A binder for this site on the large ribosomal subunit protein uL14, from an unclassified Mycoplasmatales organism, had to cover a hydrophobic patch surrounded by charge. Isoleucines and a methionine lay exposed on the target's strands, with arginines, lysines and glutamates close by, and burying such a patch risks stripping water from the charged groups beside it. The binder here was a nanobody. All structures and outcomes were computed, so each verdict reflects a predicted interface and no measured affinity.

Target sequence: MFQNESRLLVVDNSGAKELLVIRCLGGSNRKFSRIGDRVIATVKKAKPHGNTEKGEIVMALIIASKKGLCRPNSSFINFSKNCAILIRKEERRKKDKGQPFRPIGTVISVPVLREFKEWGYGEKFFEKVNDLVWI

Starting nanobody: EVQLQASGGGLVQAGGSLRLSCAASRSIGIMIVTGWYRQAPGKQRELVASIDEDGSTDYPDSVKGRFAISRDNAENTVYLQMNSLKPEDTAVYYCNTIDDDEDEFWGQGTQVTVSS

Numbering runs sequentially along each chain, without an antibody scheme. In the starting model, binder I32, V33, L47 and I98 covered the patch around target I22, I40, I57 and M59. From the binder's framework, Y37 hydrogen-bonded to the backbone of target I57, Q44 to target E53, and R45 formed a salt bridge with target E56. Acidic residues in CDR2 and CDR3 met the target's basic rim. This design was the first reference, and a mutant replaced the reference only by improving on it.

The first mutant, D101R+E102S, changed CDR3, where the backbone of D101 hydrogen-bonded to target K89, and E102 lay against target L25 and F101 while pairing with R38. Predicted affinity decreased sharply. The mutant could not be placed reliably on the target, so it offered no contacts to interpret. Removing two acids and adding an arginine beside a basic surface was plausibly unfavorable, though the swaps could not be separated.

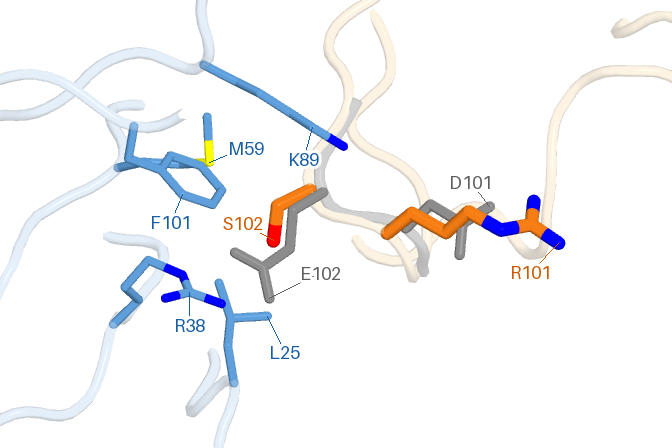
D101R+E102S laid onto the reference pose near target L25, R38, M59, K89 and F101, with old side chains gray, new ones orange and target residues blue. Only one of the repeated predictions is pictured each time, with dashes for its possible hydrogen bonds; the text goes by what most predictions agree on, which may be fewer bonds.

I30R+I32L altered CDR1, where I30 had no consistent partner and I32 rested on target R23 and I40. The predicted effect was positive, and this mutant became the reference. L32 kept both contacts, and binder D58 gained a salt bridge to target K44, but the binder's new R30 sat near the like charge of target R23. A small adjustment of the whole interface may have helped, since the local contacts did not explain the gain.

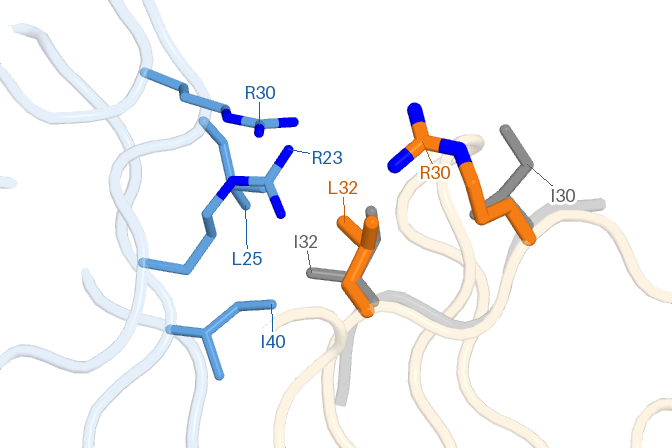
I30R+I32L with target R23, L25, R30 and I40.

E102V+D103T replaced two CDR3 acids, which formed salt bridges with target R38 and K89, respectively. The predicted effect was strongly negative. The nanobody adopted a different pose, with V102 against target I57, V58 and M59 and T103 lacking a stable partner. This suggested that the original polar side chains, one or both, helped hold the loop in register.

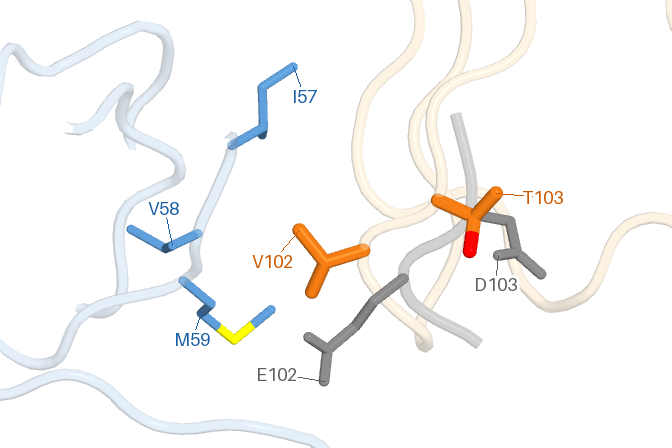
E102V+D103T with target I57, V58 and M59, the reference binder laid onto the mutant's pose.

In CDR2, S50H+D54E changed a serine that only grazed target I57 and an aspartate with no lasting contact. Predicted affinity increased, and both swaps were carried forward. H50 packed against target I22 and T42, while E54 still had no regular partner. The larger histidine probably filled space that serine had left open, although it was not tested alone.

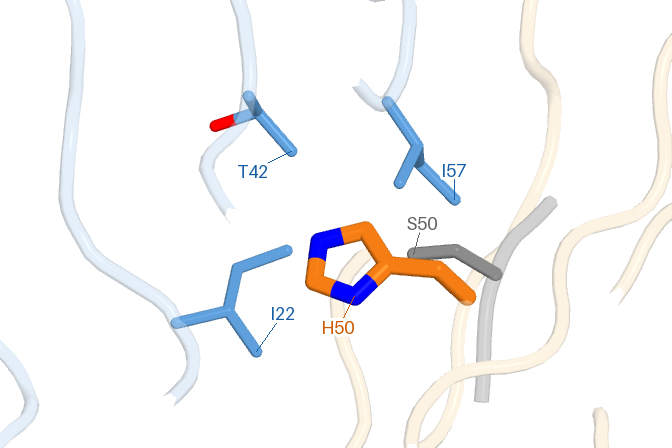
S50H with target I22, T42 and I57.

D52T+E53D lay in the same loop, where D52 brushed target I22 and binder E53 paired with target R23. The predicted effect was positive, making this the new reference. T52 and D53 preserved those contacts. Around them, binder E54 gained a salt bridge to target R23 and binder V33 packed on that arginine, while binder L32 drew back from target I40. The benefit may have come from the loops settling more closely around the arginine.

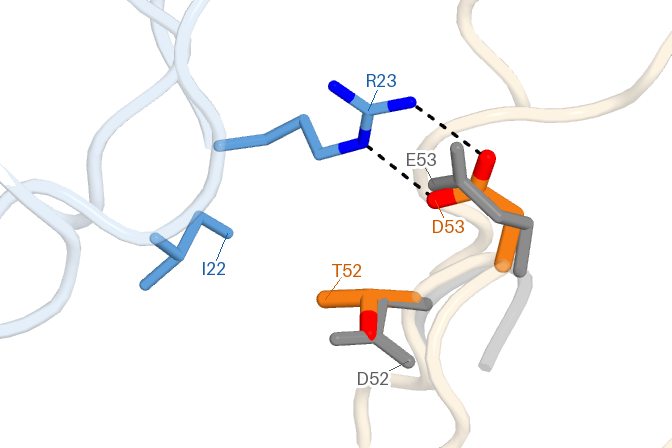
D52T+E53D with target I22 and R23.

D101E+D103Y changed two residues that held target K89, D101 through its backbone and D103 through packing and a salt bridge. Predicted affinity was essentially unchanged, so the reference stayed. E101 kept the backbone hydrogen bond and Y103 lay against the lysine. Either the salt bridge was dispensable, or the new side chains made up for its loss.

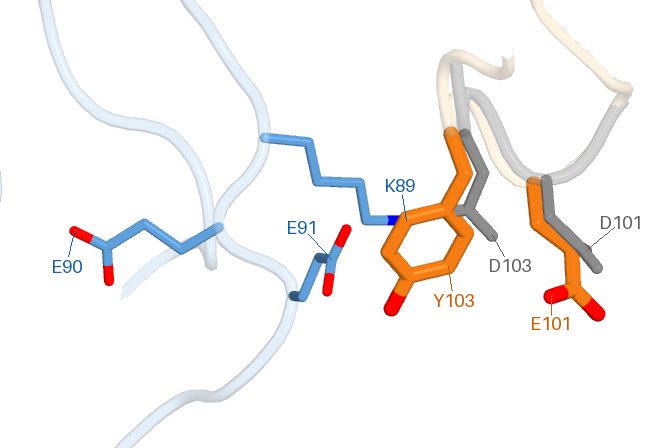
D101E+D103Y with target K89, E90 and E91.

T34V+D58I put hydrophobic side chains at two lightly engaged positions, T34 beside target I57 and D58 by now only just reaching target K44. A large decrease in predicted affinity followed. V34 made no consistent contact, and I58 merely skimmed target L20 and I22. Binder L32 and H50 gained packing, but V33 lost target I22 and R23, and binder L47 lost target I57. The swaps apparently disturbed the central packing while burying little themselves.

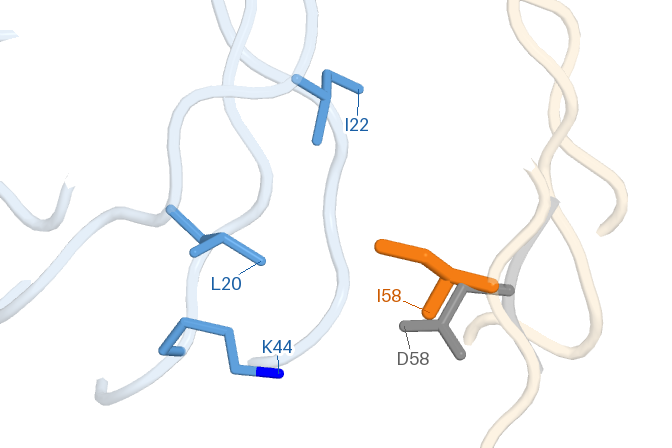
D58I with target L20, I22 and K44.

D101W+E102Q changed the aspartate whose backbone bound target K89 and the glutamate that lay across target L25, M59 and F101 to pair with R38. The predicted effect was neutral, and neither swap was kept. W101 retained the backbone bond, and Q102 retained the packing while hydrogen-bonding to target R38. Set beside the serine and valine mutants, this suggested that length and a polar tip mattered more than charge at position 102.

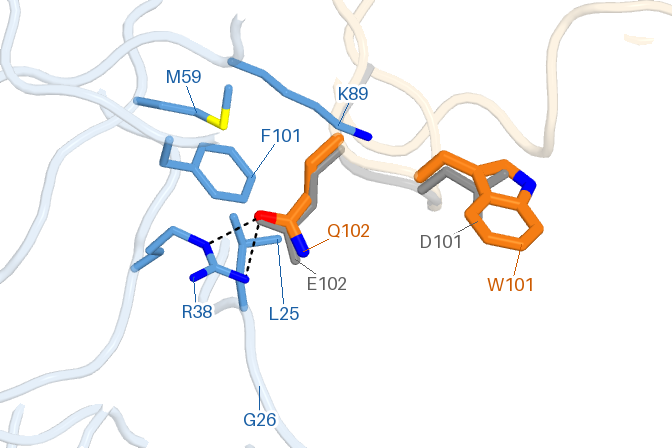
D101W+E102Q with target L25, G26, R38, M59, K89 and F101.

T34Y+D103G enlarged the threonine at the edge of target I57 and removed the side chain paired with target K89. Predicted affinity decreased greatly. Y34 found no steady partner, and G103 only brushed target K89 and F101. Packing shifted toward target I40 and I57, while binder V33 lost target R23 and binder E102 lost target L25. Both mutants at position 34 had thus rearranged their neighbors, hinting at a structural role for threonine, although glycine could also have loosened CDR3.

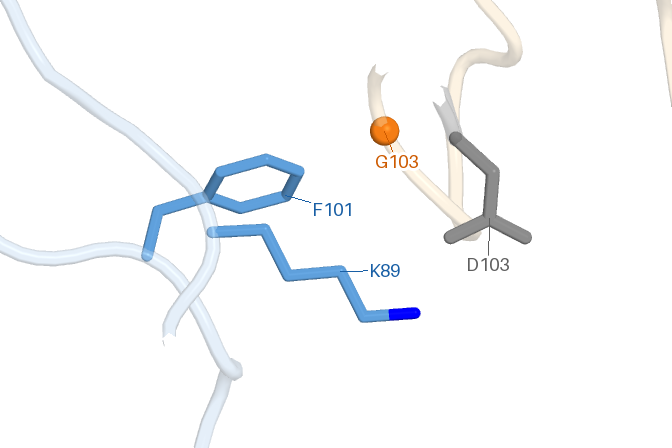
D103G with target K89 and F101.

G35Y+I98L involved a glycine in marginal contact with target I57 and an isoleucine packed on target I40. Here the predicted effect was strongly negative. Y35 packed on target I57 and L98 still met I40, but binder V33 lost target I57 and binder Y37 lost its packing on target E56. The new ring may have won its contact by displacing established ones.

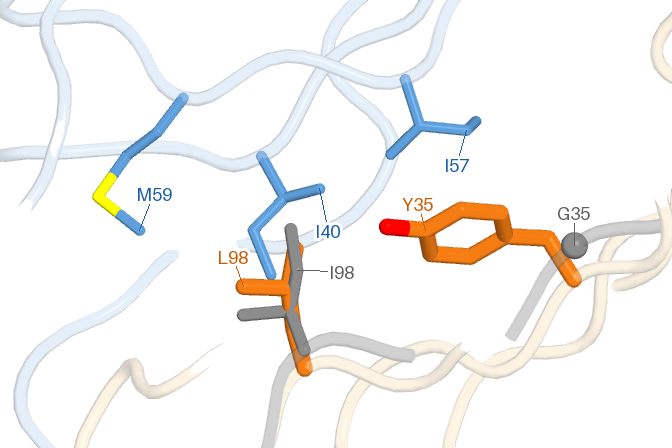
G35Y+I98L with target I40, I57 and M59.

D53S+D58L removed two CDR2 acids, one paired with target R23 and the other lightly touching target K44. Predicted affinity decreased steeply, and no dependable pose emerged. Weaker charge complementarity with the basic rim was a reasonable explanation, but neither swap could be singled out.

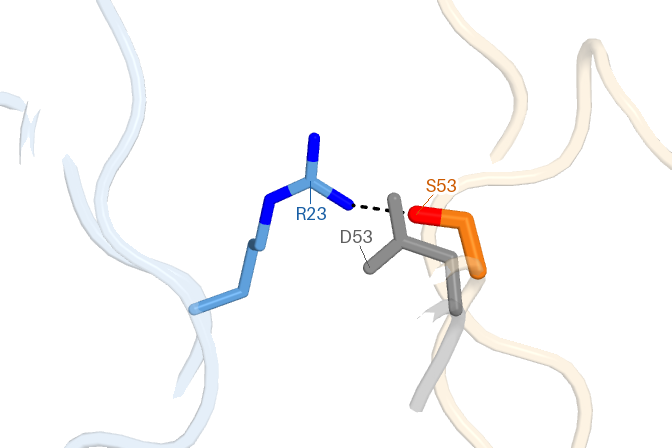
D53S with target R23.

E54R+D103S also replaced two acids. In the reference, E54 hydrogen-bonded to target N4 and formed salt bridges with R23 and K31, while D103 paired with target K89. Predicted affinity held about level, and the reference was retained. Although close to the positive charge of target R23, R54 hydrogen-bonded to the backbone of target S28 and R30 and packed on N29. S103 hydrogen-bonded to target K89, and binder D101 took over the salt bridge. These replacements probably offset what was lost.

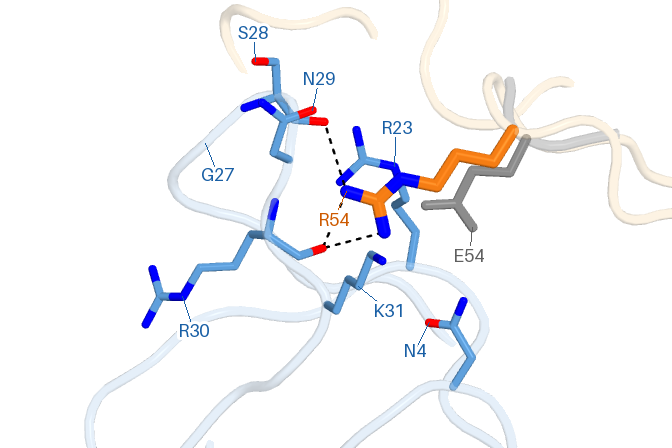
E54R with target N4, R23 and the stretch from G27 to K31.

L32M+N96S changed two residues with only glancing contacts, L32 near target R23, L25 and I40, and N96 near target I57. There was no appreciable predicted effect, and the swaps were not carried forward. M32 settled on target L25, while S96 had no persistent contact. Both positions seemed able to absorb a modest change.

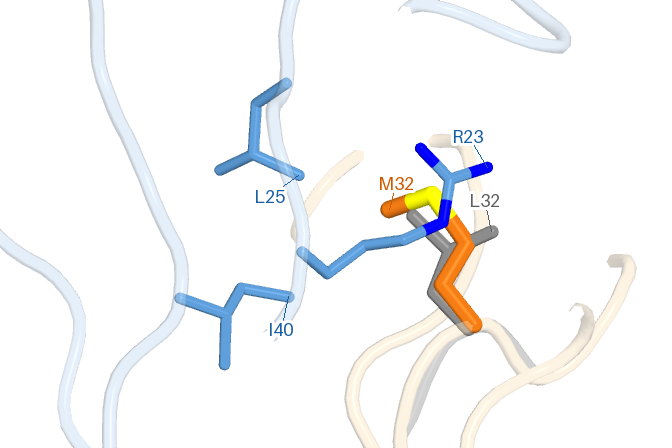
L32M with target R23, L25 and I40.

V33W+D53F put aromatic rings in place of the valine that packed on target I22, R23, I40 and I57 and the aspartate paired with R23. Predicted affinity decreased. W33 still reached the isoleucines, but F53 hardly met the arginine. Binder L32 gained packing on target R23 and binder E102 a hydrogen bond to the backbone of target G26, whereas binder Y37 lost its hold on target E56 and the I57 backbone. Either the missing salt bridge or crowding by tryptophan could have accounted for the cost.

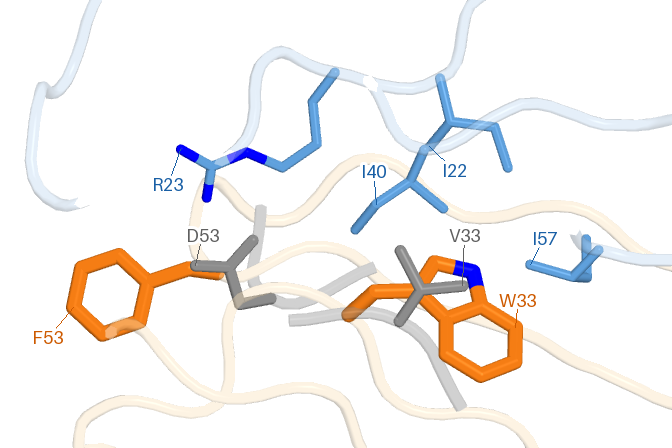
V33W+D53F with target I22, R23, I40 and I57.

L32I+G35Q restored the original isoleucine where leucine skimmed target R23, L25 and I40, and added a side chain to the glycine beside target I57. The predicted effect was negative and large. I32 packed on target R23 and Q35 on target I57, but binder L47 lost target I57 and binder E102 lost target M59. As with tyrosine, a side chain at position 35 appeared to compete with existing packing.

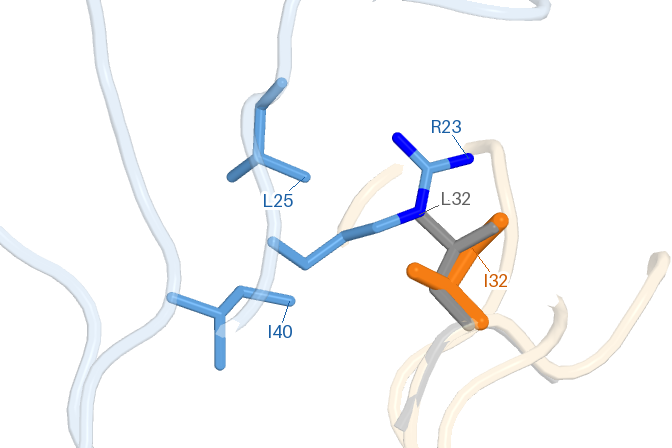
L32I with target R23, L25 and I40.

G35R+T52R introduced arginines at positions that lightly touched target I57 and I22, respectively. Predicted affinity decreased markedly, leaving no trustworthy model of the complex. Long, charged side chains would probably be hard to accommodate against those isoleucines, especially with basic target residues nearby.

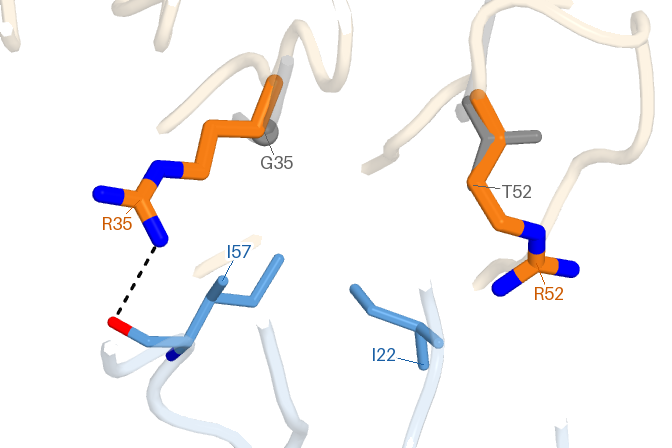
G35R+T52R with target I22 and I57.

V33R+D103S replaced the valine seated on target I22, R23, I40 and I57, along with the aspartate paired with target K89. The predicted effect was heavily negative, and the binder's placement was uncertain. Because D103S had been tolerated alongside E54R, V33R was the likelier cause. It would have put a positive charge into the hydrophobic patch, next to target R23.

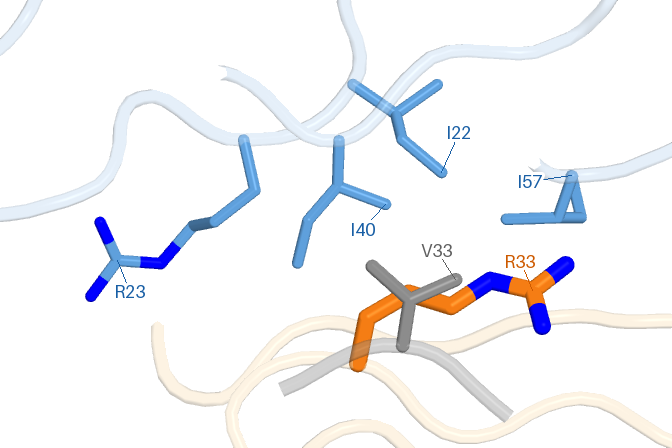
V33R with target I22, R23, I40 and I57.

The best design overall was the reference carrying I30R+I32L+S50H+D52T+E53D+D54E. Its predicted affinity was far higher than that of the starting nanobody, and its interface was modelled with confidence.

Final nanobody: EVQLQASGGGLVQAGGSLRLSCAASRSIGRMLVTGWYRQAPGKQRELVAHITDEGSTDYPDSVKGRFAISRDNAENTVYLQMNSLKPEDTAVYYCNTIDDDEDEFWGQGTQVTVSS

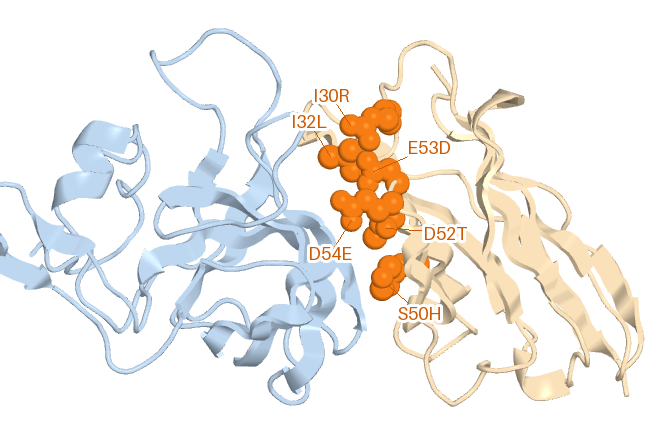
The whole final complex, with the target pale blue, the binder pale orange and side chains that differ from the start as orange spheres.

For this target, the predictions favored a closely fitted, uncharged center, with binder V33, L47, H50 and I98 covering target I22, I40 and I57. Beside it, binder Y37, Q44 and R45 held the target's stretch from E53 to I57, though they were never varied. At the rim, the favored arrangement placed an acid at binder position 53 against target R23, and a long polar side chain, glutamate or glutamine, at 102 to cross target L25, M59 and F101 and reach R38. Binder positions 54, 101 and 103 were more permissive when backbone bonds or replacement contacts were available.

The predictions disfavored arginine in the hydrophobic center, every side chain tried in place of binder G35, and shorter residues at 102. Mutants that replaced binder T34 or made D58 hydrophobic also fared poorly. Since the swaps came in pairs, these assignments remain inferences, but they suggest that a residue with little target contact is not necessarily free to change, and that a new contact should be weighed against the packing it displaces.